# Side-chain replacements in an antibody Fv against prophage pi2 protein 23

The site on prophage pi2 protein 23 posed a problem of mixed chemistry. Its loops and the neighbouring strands and helix set charged groups and serine hydroxyls beside aromatic rings, so a binder had to cover nonpolar surface without stranding polar groups.

Target: MMSDKRQGWLAELKAGDLVIIEYPRSSSTVKKVDKITPTGRINIESYVFNQNGLAMGWDYSAPRLAQYSTEAHQKIKDYRKRNVLALELRNKNFKSLPLEKLVKIKEIIEGSGDE

Starting Fv: VH: EVQLVESGGGLVQPGGSLRLSCAASGFTFSKYFMNWVRQAPGKGLEWVGEIKLKLDGMTTHYAESVKGRFTISRDDSKNSLYLQMNSLKTEDTAVYYCARLFGSTAPPKSGGGGKQPWGQGTTVTVSS VL: DIVMTQTPLSLSVTPGQPASISCKSSQSLLSKNGITWLNWVLQKPGQSPQRLIYNASNRASGVPDRFSGSGSGTDFTLKISRVEAEDVGVYYCMQLLANVTFGQGTKLEIK

Backbone model:
Amino acid sequence: MMSDKRQGWLAELKAGDLVIIEYPRSSSTVKKVDKITPTGRINIESYVFNQNGLAMGWDYSAPRLAQYSTEAHQKIKDYRKRNVLALELRNKNFKSLPLEKLVKIKEIIEGSGDE
Amino acid sequence: EVQLVESGGGLVQPGGSLRLSCAASGFTFSKYFMNWVRQAPGKGLEWVGEIKLKLDGMTTHYAESVKGRFTISRDDSKNSLYLQMNSLKTEDTAVYYCARLFGSTAPPKSGGGGKQPWGQGTTVTVSS
Amino acid sequence: DIVMTQTPLSLSVTPGQPASISCKSSQSLLSKNGITWLNWVLQKPGQSPQRLIYNASNRASGVPDRFSGSGSGTDFTLKISRVEAEDVGVYYCMQLLANVTFGQGTKLEIK
């Protein structure tokens, strides 16, 4: 008997497919499946996930696999871009900018950014 | 081998400020949440706060007892964790540890890492 | 904050005898994804704390199998099947579900 008991979307994964790795307390990543073993384990870089999509060998809360979609991938990219930009702006030395740039930045921040 | 070394402790008066540092080595620092934990003389452990990863915007969380007075930051290029302590009170007197308490985006190398996810501590004394 | 309550706060144990430490949380530590966010740490005299048990029942690397953790929800137990002299120190339970909180600690001494 083959011991690959993956269910649902996990059963359709094969080498080369994109997948989302969800971390318990951090933002997700998109990775490519390297190999599926005969027992249904999923190898991605140095990670090994069991047939339920839970990372193996983890000595604290383990990451999980989530189904890839273009929409989810874009959300991950946007979230990271937003976080990185916000951090860079927080660390920016605004005193070094020309007055006209500071005025424009203030106008943008105080104007409607809602869509 | 994983090492965390705290520094910057000392004697300071109430209302004063102090900045602690933690130098990390032996692991990919940028892939781990980092924490500060303190221990007042003769007392138990108290979590001070955490800082997450750059991809999370380096989000911080603090114990209520220090919120608004303490700021955690990190410099991944220097493998360093910092604690800026302002408006210090006598209640802040403690040994301060930096610690790796949570998982990360990196797989464990040997199924759990080493036995010392904590530094040796640095002593802060707040006294008039 | 989640309150962590340890009992007893002090233990004096003859070498070779078992010890048991209880930890209760003010709310369940079981997350929606099935993780129980409860660790046990030991602080030996003059040392920094070290992790013993993670996720309520899993021994950390290098921890002797005389240490075991059990429990679920809000009630947790650390057991030492045969206490040795090197086990002296203060044991803390800690929750990692919502910020971090420690129990008060249980000081283990040899009789």

Every structure and binding outcome described here was computed, and none was measured. Numbering runs sequentially along each chain, with binder residues marked VH or VL and target residues unmarked. The starting Fv served as the first working design.

## VH Leu55→Glu + VL Leu96→Phe

VH Leu55, in CDR-H2, lay against target Ser27 and Arg80 and made a backbone hydrogen bond to Asn83. VL Leu96, in CDR-L3, made one to Arg25. The variant was flagged as probably binding more tightly than the start, and became the working design.

The glutamate kept the Arg80 and Asn83 contacts, while the phenylalanine only grazed Arg25 and Ser61. An acid plausibly suited the neighbourhood of Arg80, although neither replacement was tested alone.

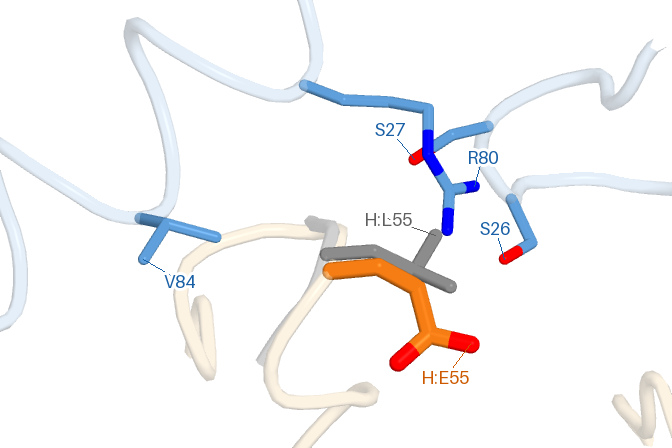
VH Leu55→Glu beside target Ser26, Ser27, Arg80 and Val84, with the old side chain gray, the new one orange and target residues blue. These views use one predicted model apiece and draw its polar contacts as dashes; only those that persist from model to model count as bonds in the text.

## VH Thr105→Pro + VL Asn55→Glu

VH Thr105, in CDR-H3, touched Tyr23 and made a backbone hydrogen bond to Tyr47. VL Asn55, in CDR-L2, brushed Tyr60. With both replacements applied, binding was expected to persist about unchanged, and the working design was kept.

Proline preserved the threonine's contacts and reached Ser26, and the glutamate hydrogen-bonded to Ser61. Losses elsewhere, including the bond from VH Glu55 to Asn83, may have offset these gains.

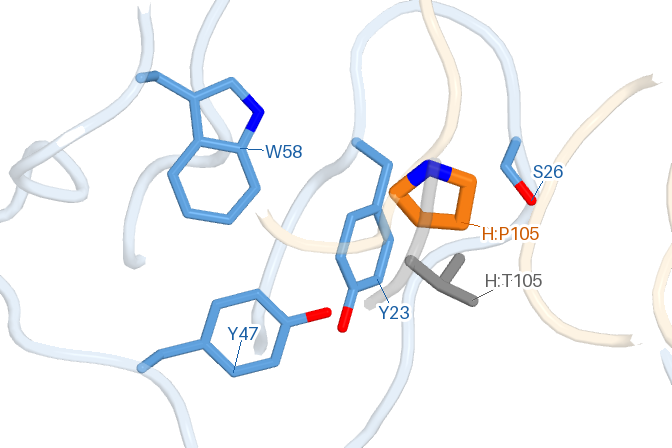
VH Thr105→Pro with target Tyr23, Ser26, Tyr47 and Trp58.

## VH Asp56→Glu + VH Ser104→Gly

VH Asp56, in CDR-H2, hydrogen-bonded to Ser26 and Ser27, while VH Ser104, in CDR-H3, skimmed Tyr23 and Trp58. Where these replacements were made, predicted affinity slipped below that of the working design, and the pair was dropped.

Glutamate still bonded to both serines and glycine stayed near Tyr23, but VH Glu55 lost its bond to Asn83. The longer acid may have nudged CDR-H2 out of place.

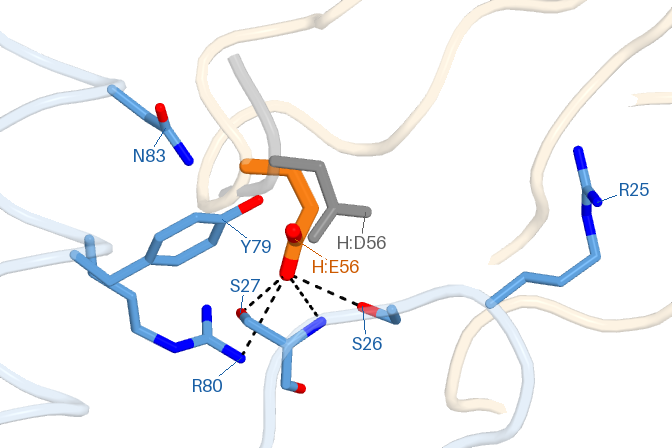
VH Asp56→Glu with target Ser26, Ser27, Arg80 and Asn83.

## VH Phe102→Asp + VL Asn33→Phe

VH Phe102, in CDR-H3, rested on Arg25 and Tyr60. VL Asn33, in CDR-L1, touched Arg64 and made a backbone hydrogen bond to it. The modeled complex suggested that the replacements tightened binding, and both entered the working design.

Aspartate stayed against Tyr60, hydrogen-bonded to Ser61 and made a backbone bond to Arg25. The new VL ring retained the Arg64 contacts and spread across Glu22, Tyr23 and Pro24. Either an acid near Arg25 or the broader ring contact could have supplied the gain.

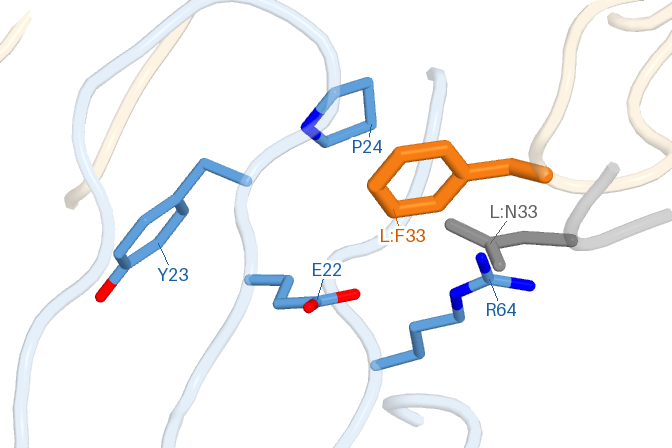
VL Asn33→Phe with target Glu22, Tyr23, Pro24 and Arg64.

## VH Tyr32→Phe + VH Glu55→Leu

VH Tyr32, in CDR-H1, scarcely reached Tyr60, and VH Glu55 met Arg80 and Asn83. Predicted binding after the replacements was worse than that of the working design, which was retained.

The phenylalanine found no steady partner. Leucine settled on Ser27 and gave up Arg80 and Asn83, consistent with glutamate being the better match for the target helix.

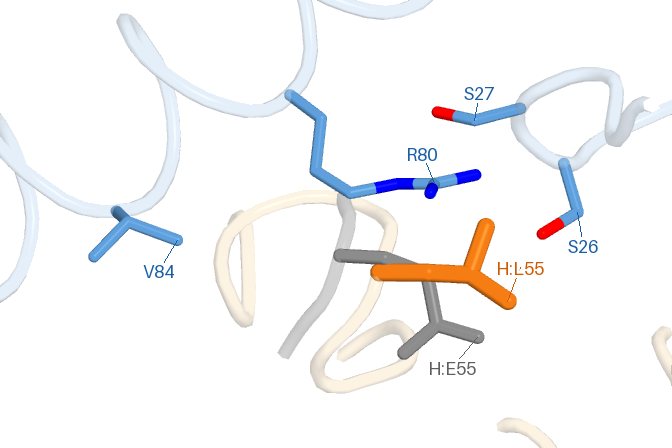
VH Glu55→Leu with target Ser26, Ser27, Arg80 and Val84.

## VH Thr105→Ala + VL Phe33→Tyr

VH Thr105 engaged Tyr23 and Tyr47, while VL Phe33 covered Glu22 through Pro24 and Arg64. This variant was flagged as probably far looser than the working design and was set aside.

Alanine kept Tyr23 but lost the Tyr47 bond, and tyrosine held only Pro24 and Arg64. VH Asp102 also lost its bonds to Arg25 and Ser61. Alanine may have braced CDR-H3 less well than threonine or proline, or the added hydroxyl may have displaced the VL ring.

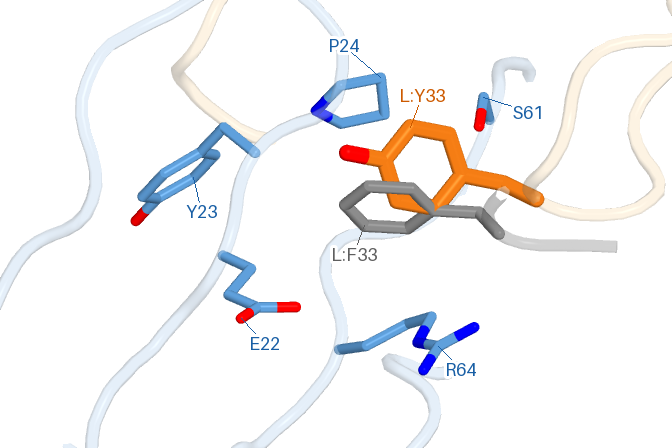
VL Phe33→Tyr with target Glu22, Tyr23, Pro24, Ser61 and Arg64.

## VH Asp56→Ser + VL Phe33→Val

VH Asp56 bonded to Ser26 and the Ser27 backbone, and VL Phe33 lay over the patch around Pro24. With these replacements applied, binding was expected to weaken greatly, so the working design stood.

The complex could not be modeled reliably, leaving no contacts to explain the result. Both side chains had shrunk and perhaps fell short of their partners.

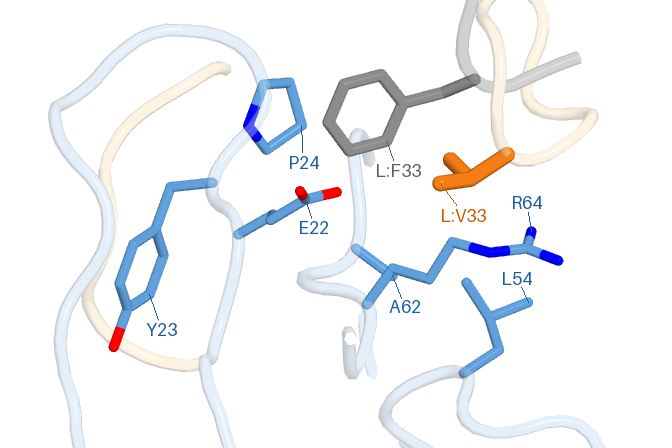
VL Phe33→Val with target Glu22, Tyr23, Pro24 and Arg64.

## VH Phe33→Thr + VH Glu55→Trp

VH Phe33, in CDR-H1, pressed against Arg25 and Ser26, while VH Glu55 contacted Arg80 and Asn83. Where both were replaced, computed affinity fell, and the working design was unchanged.

Tryptophan kept the helix contacts, touched Thr29 and hydrogen-bonded to Ser26. Threonine, however, made no lasting contact, and VH Lys52 and VH Asp102 lost hydrogen bonds to Arg25. Removing the ring beside that arginine probably cost more than tryptophan could return.

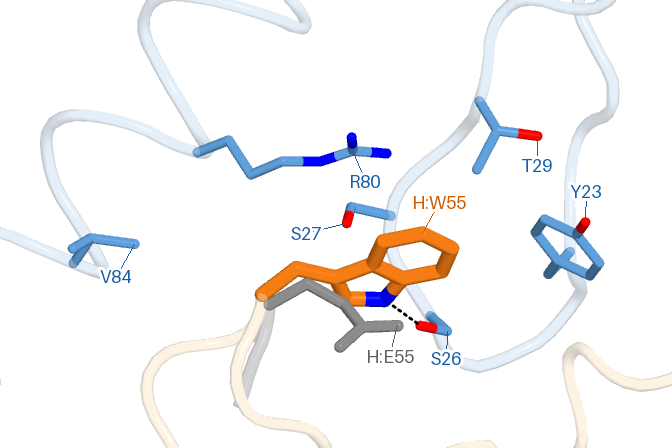
VH Glu55→Trp with target Ser26, Ser27, Thr29 and Arg80.

## VH Phe33→Asp + VH Asp102→Tyr

VH Phe33 and VH Asp102 both met Arg25, the former also touching Ser26 and the latter Tyr60 and Ser61. The modeled complex suggested that these replacements loosened binding relative to the working design, and neither was kept.

The new aspartate hardly reached Arg25 or Ser26, and tyrosine leaned on Arg25 and Tyr60 without bonding to Ser61. Ring and acid apparently could not trade places around the arginine.

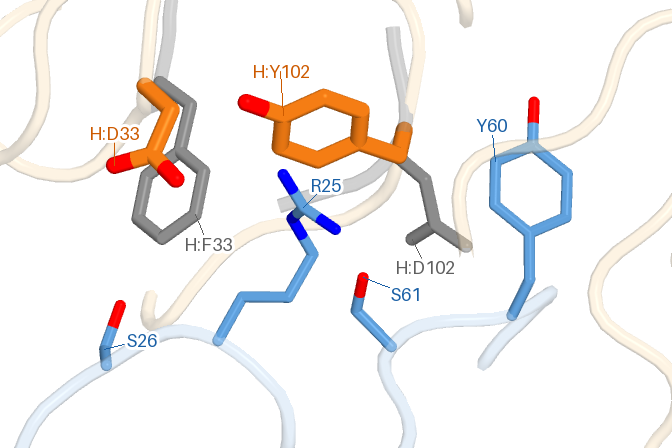
VH Phe33→Asp + VH Asp102→Tyr with target Arg25, Ser26, Tyr60 and Ser61.

## VH Thr105→Pro + VL Trp37→Tyr

VH Thr105 contacted Tyr23 and Tyr47, and VL Trp37, in CDR-L1, spanned Pro24, Arg25 and Ser61. Predicted binding after the replacements was far worse than that of the working design, and the variant was discarded.

Tyrosine retained only Ser61. Proline touched Tyr23 and Ser26 but lacked the Tyr47 bond, and VH Asp102 lost its hydrogen bonds. Because proline had been tolerated earlier, albeit in another background, loss of the broad indole ring was the likelier cause.

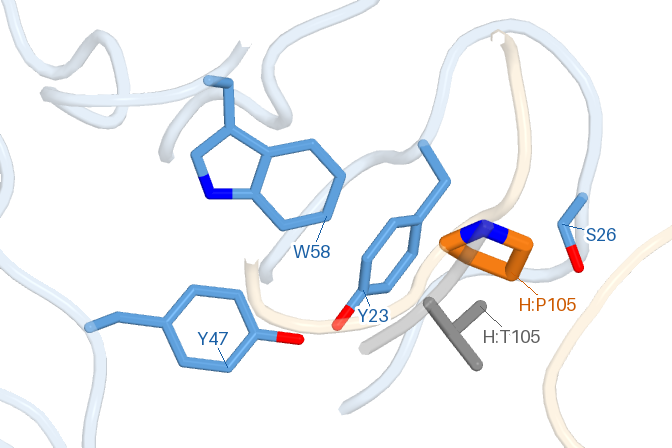
VH Thr105→Pro with target Tyr23, Ser26, Tyr47 and Trp58.

## VH Phe33→Tyr + VH Lys54→Leu

VH Phe33 bordered Arg25 and Ser26, whereas VH Lys54, in CDR-H2, only brushed Val84 and Leu87. The pair was flagged as probably binding far more loosely than the working design and was not carried forward.

Leucine remained peripheral. Tyrosine kept the ring contacts and added hydrogen bonds to the backbone of Arg25 and Ser26, while VH Asp102 lost its bond to Arg25. These contacts did not explain so large a decline.

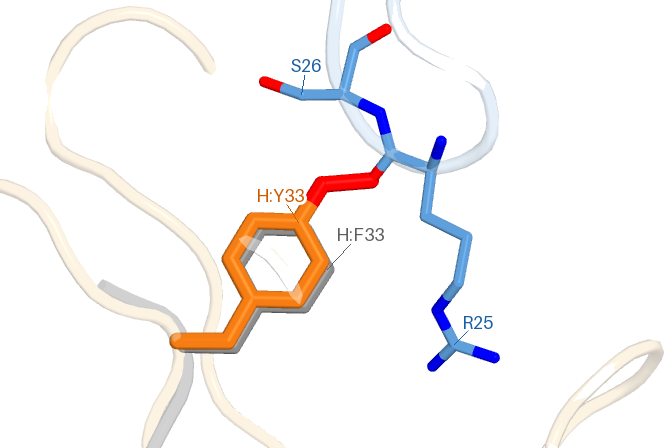
VH Phe33→Tyr with target Arg25 and Ser26.

## VH Phe33→Val + VH Asp102→Lys

VH Phe33 lay against Arg25 and Ser26, and VH Asp102 linked Arg25, Tyr60 and Ser61. When both replacements were applied, binding was predicted to weaken, so the working design remained.

Valine made only glancing contact with Arg25. Lysine placed a positive charge beside it, and the salt bridge from VH Glu50 to Arg25 disappeared. Repulsion and lost ring contact probably both contributed.

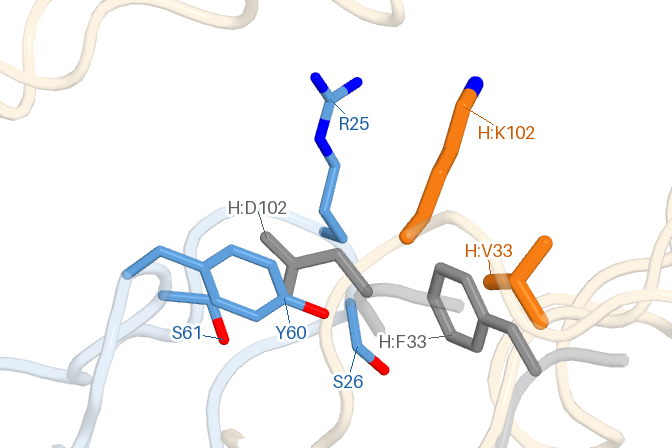
VH Phe33→Val + VH Asp102→Lys with target Arg25, Ser26, Tyr60 and Ser61.

## VH Gly103→Ser + VH Pro108→Gly

Within CDR-H3, VH Gly103 lightly touched Arg25 and Tyr60, and VH Pro108 sat on Gly57 and Trp58. Where these replacements were made, predicted affinity dropped far below that of the working design, and both were rejected.

No dependable binding geometry emerged. Glycine permits unusual backbone angles and proline restricts the backbone, so either replacement might have altered the loop's shape.

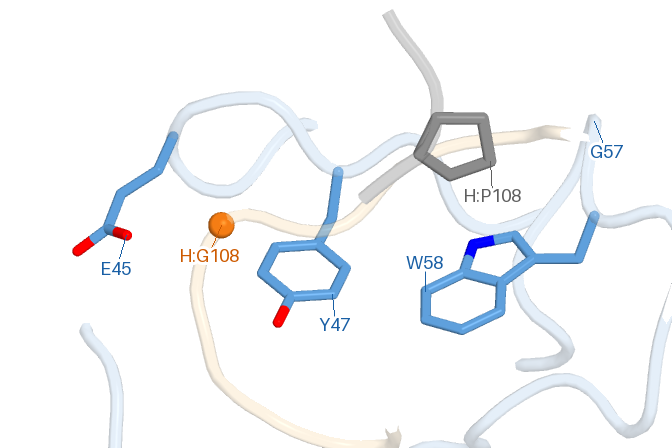
VH Pro108→Gly, laid onto the working design's pose, with target Glu45, Tyr47, Gly57 and Trp58.

## VH Tyr32→Phe + VH Ser104→Gly

VH Tyr32 grazed Tyr60, against which VH Ser104 now rested. The modeled complex suggested that the replacements tightened binding, and the variant became the working design.

Phenylalanine settled against Tyr60, while glycine only skimmed Tyr23, Trp58 and Tyr60. VH Pro107 gained a backbone hydrogen bond to Tyr60, VH Pro108 reached the same residue, and VH Asp102 exchanged its backbone bond to Arg25 for a salt bridge. Glycine may have let CDR-H3 reseat. Each replacement had earlier appeared in a less favored variant, suggesting that its former partner was responsible or that the benefit depended on context.

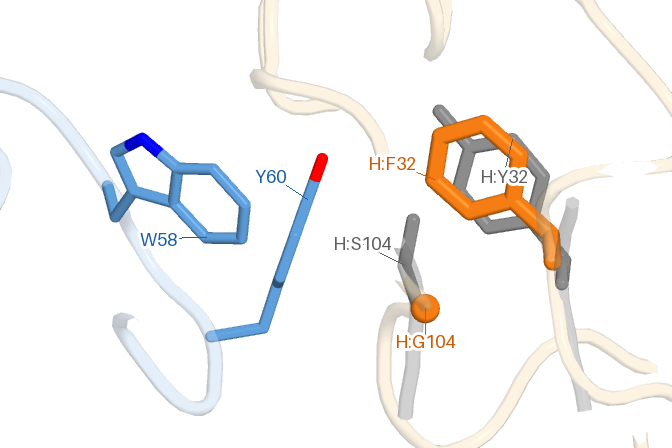
VH Tyr32→Phe + VH Ser104→Gly with target Trp58 and Tyr60.

## The resulting design and the target's preferences

This last variant was the best overall, with predicted binding far better than that of the start and an interface modeled with moderate confidence. It carried VH Tyr32→Phe + VH Leu55→Glu + VH Phe102→Asp + VH Ser104→Gly + VL Asn33→Phe + VL Leu96→Phe.

Final Fv: VH: EVQLVESGGGLVQPGGSLRLSCAASGFTFSKFFMNWVRQAPGKGLEWVGEIKLKEDGMTTHYAESVKGRFTISRDDSKNSLYLQMNSLKTEDTAVYYCARLDGGTAPPKSGGGGKQPWGQGTTVTVSS VL: DIVMTQTPLSLSVTPGQPASISCKSSQSLLSKFGITWLNWVLQKPGQSPQRLIYNASNRASGVPDRFSGSGSGTDFTLKISRVEAEDVGVYYCMQFLANVTFGQGTKLEIK

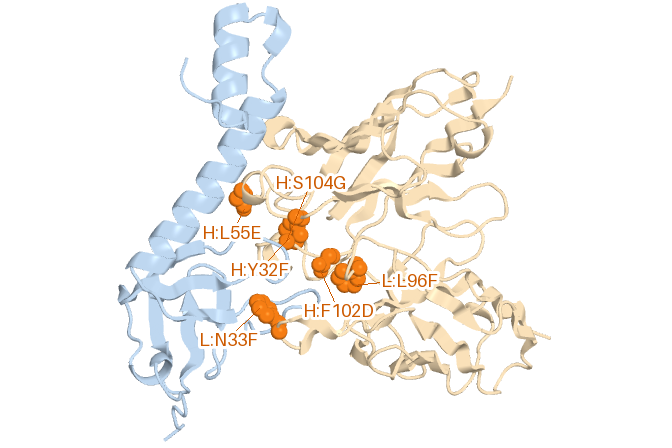
The final complex, with the target pale blue, the binder pale orange and side chains that differ from the start as orange spheres.

The predictions favored surrounding target Arg25 with aromatic rings at VH Phe33 and VL Trp37 and acids at VH Glu50 and VH Asp102. On either side, they favored VL Phe33 over Pro24 and Arg64, the short acid VH Asp56 at Ser26 and Ser27, and VH Glu55 near Arg80.

In the favored CDR-H3, glycines at VH 103 and 104 preceded VH Thr105, VH Pro107 and VH Pro108, which lay along Tyr23, Tyr47, Trp58 and Tyr60. VH Phe32 also covered Tyr60, and VL Arg51, never varied, formed a salt bridge with Asp59.

The predictions disfavored variants with smaller residues or tyrosine at position 33 of either chain, tyrosine at VL 37, lysine or a ring at VH 102, or a longer or shorter side chain at VH 56. They also disfavored those with alanine at VH 105 or without VH Gly103 and VH Pro108. Because all replacements came in pairs, these single-position preferences remained inferences.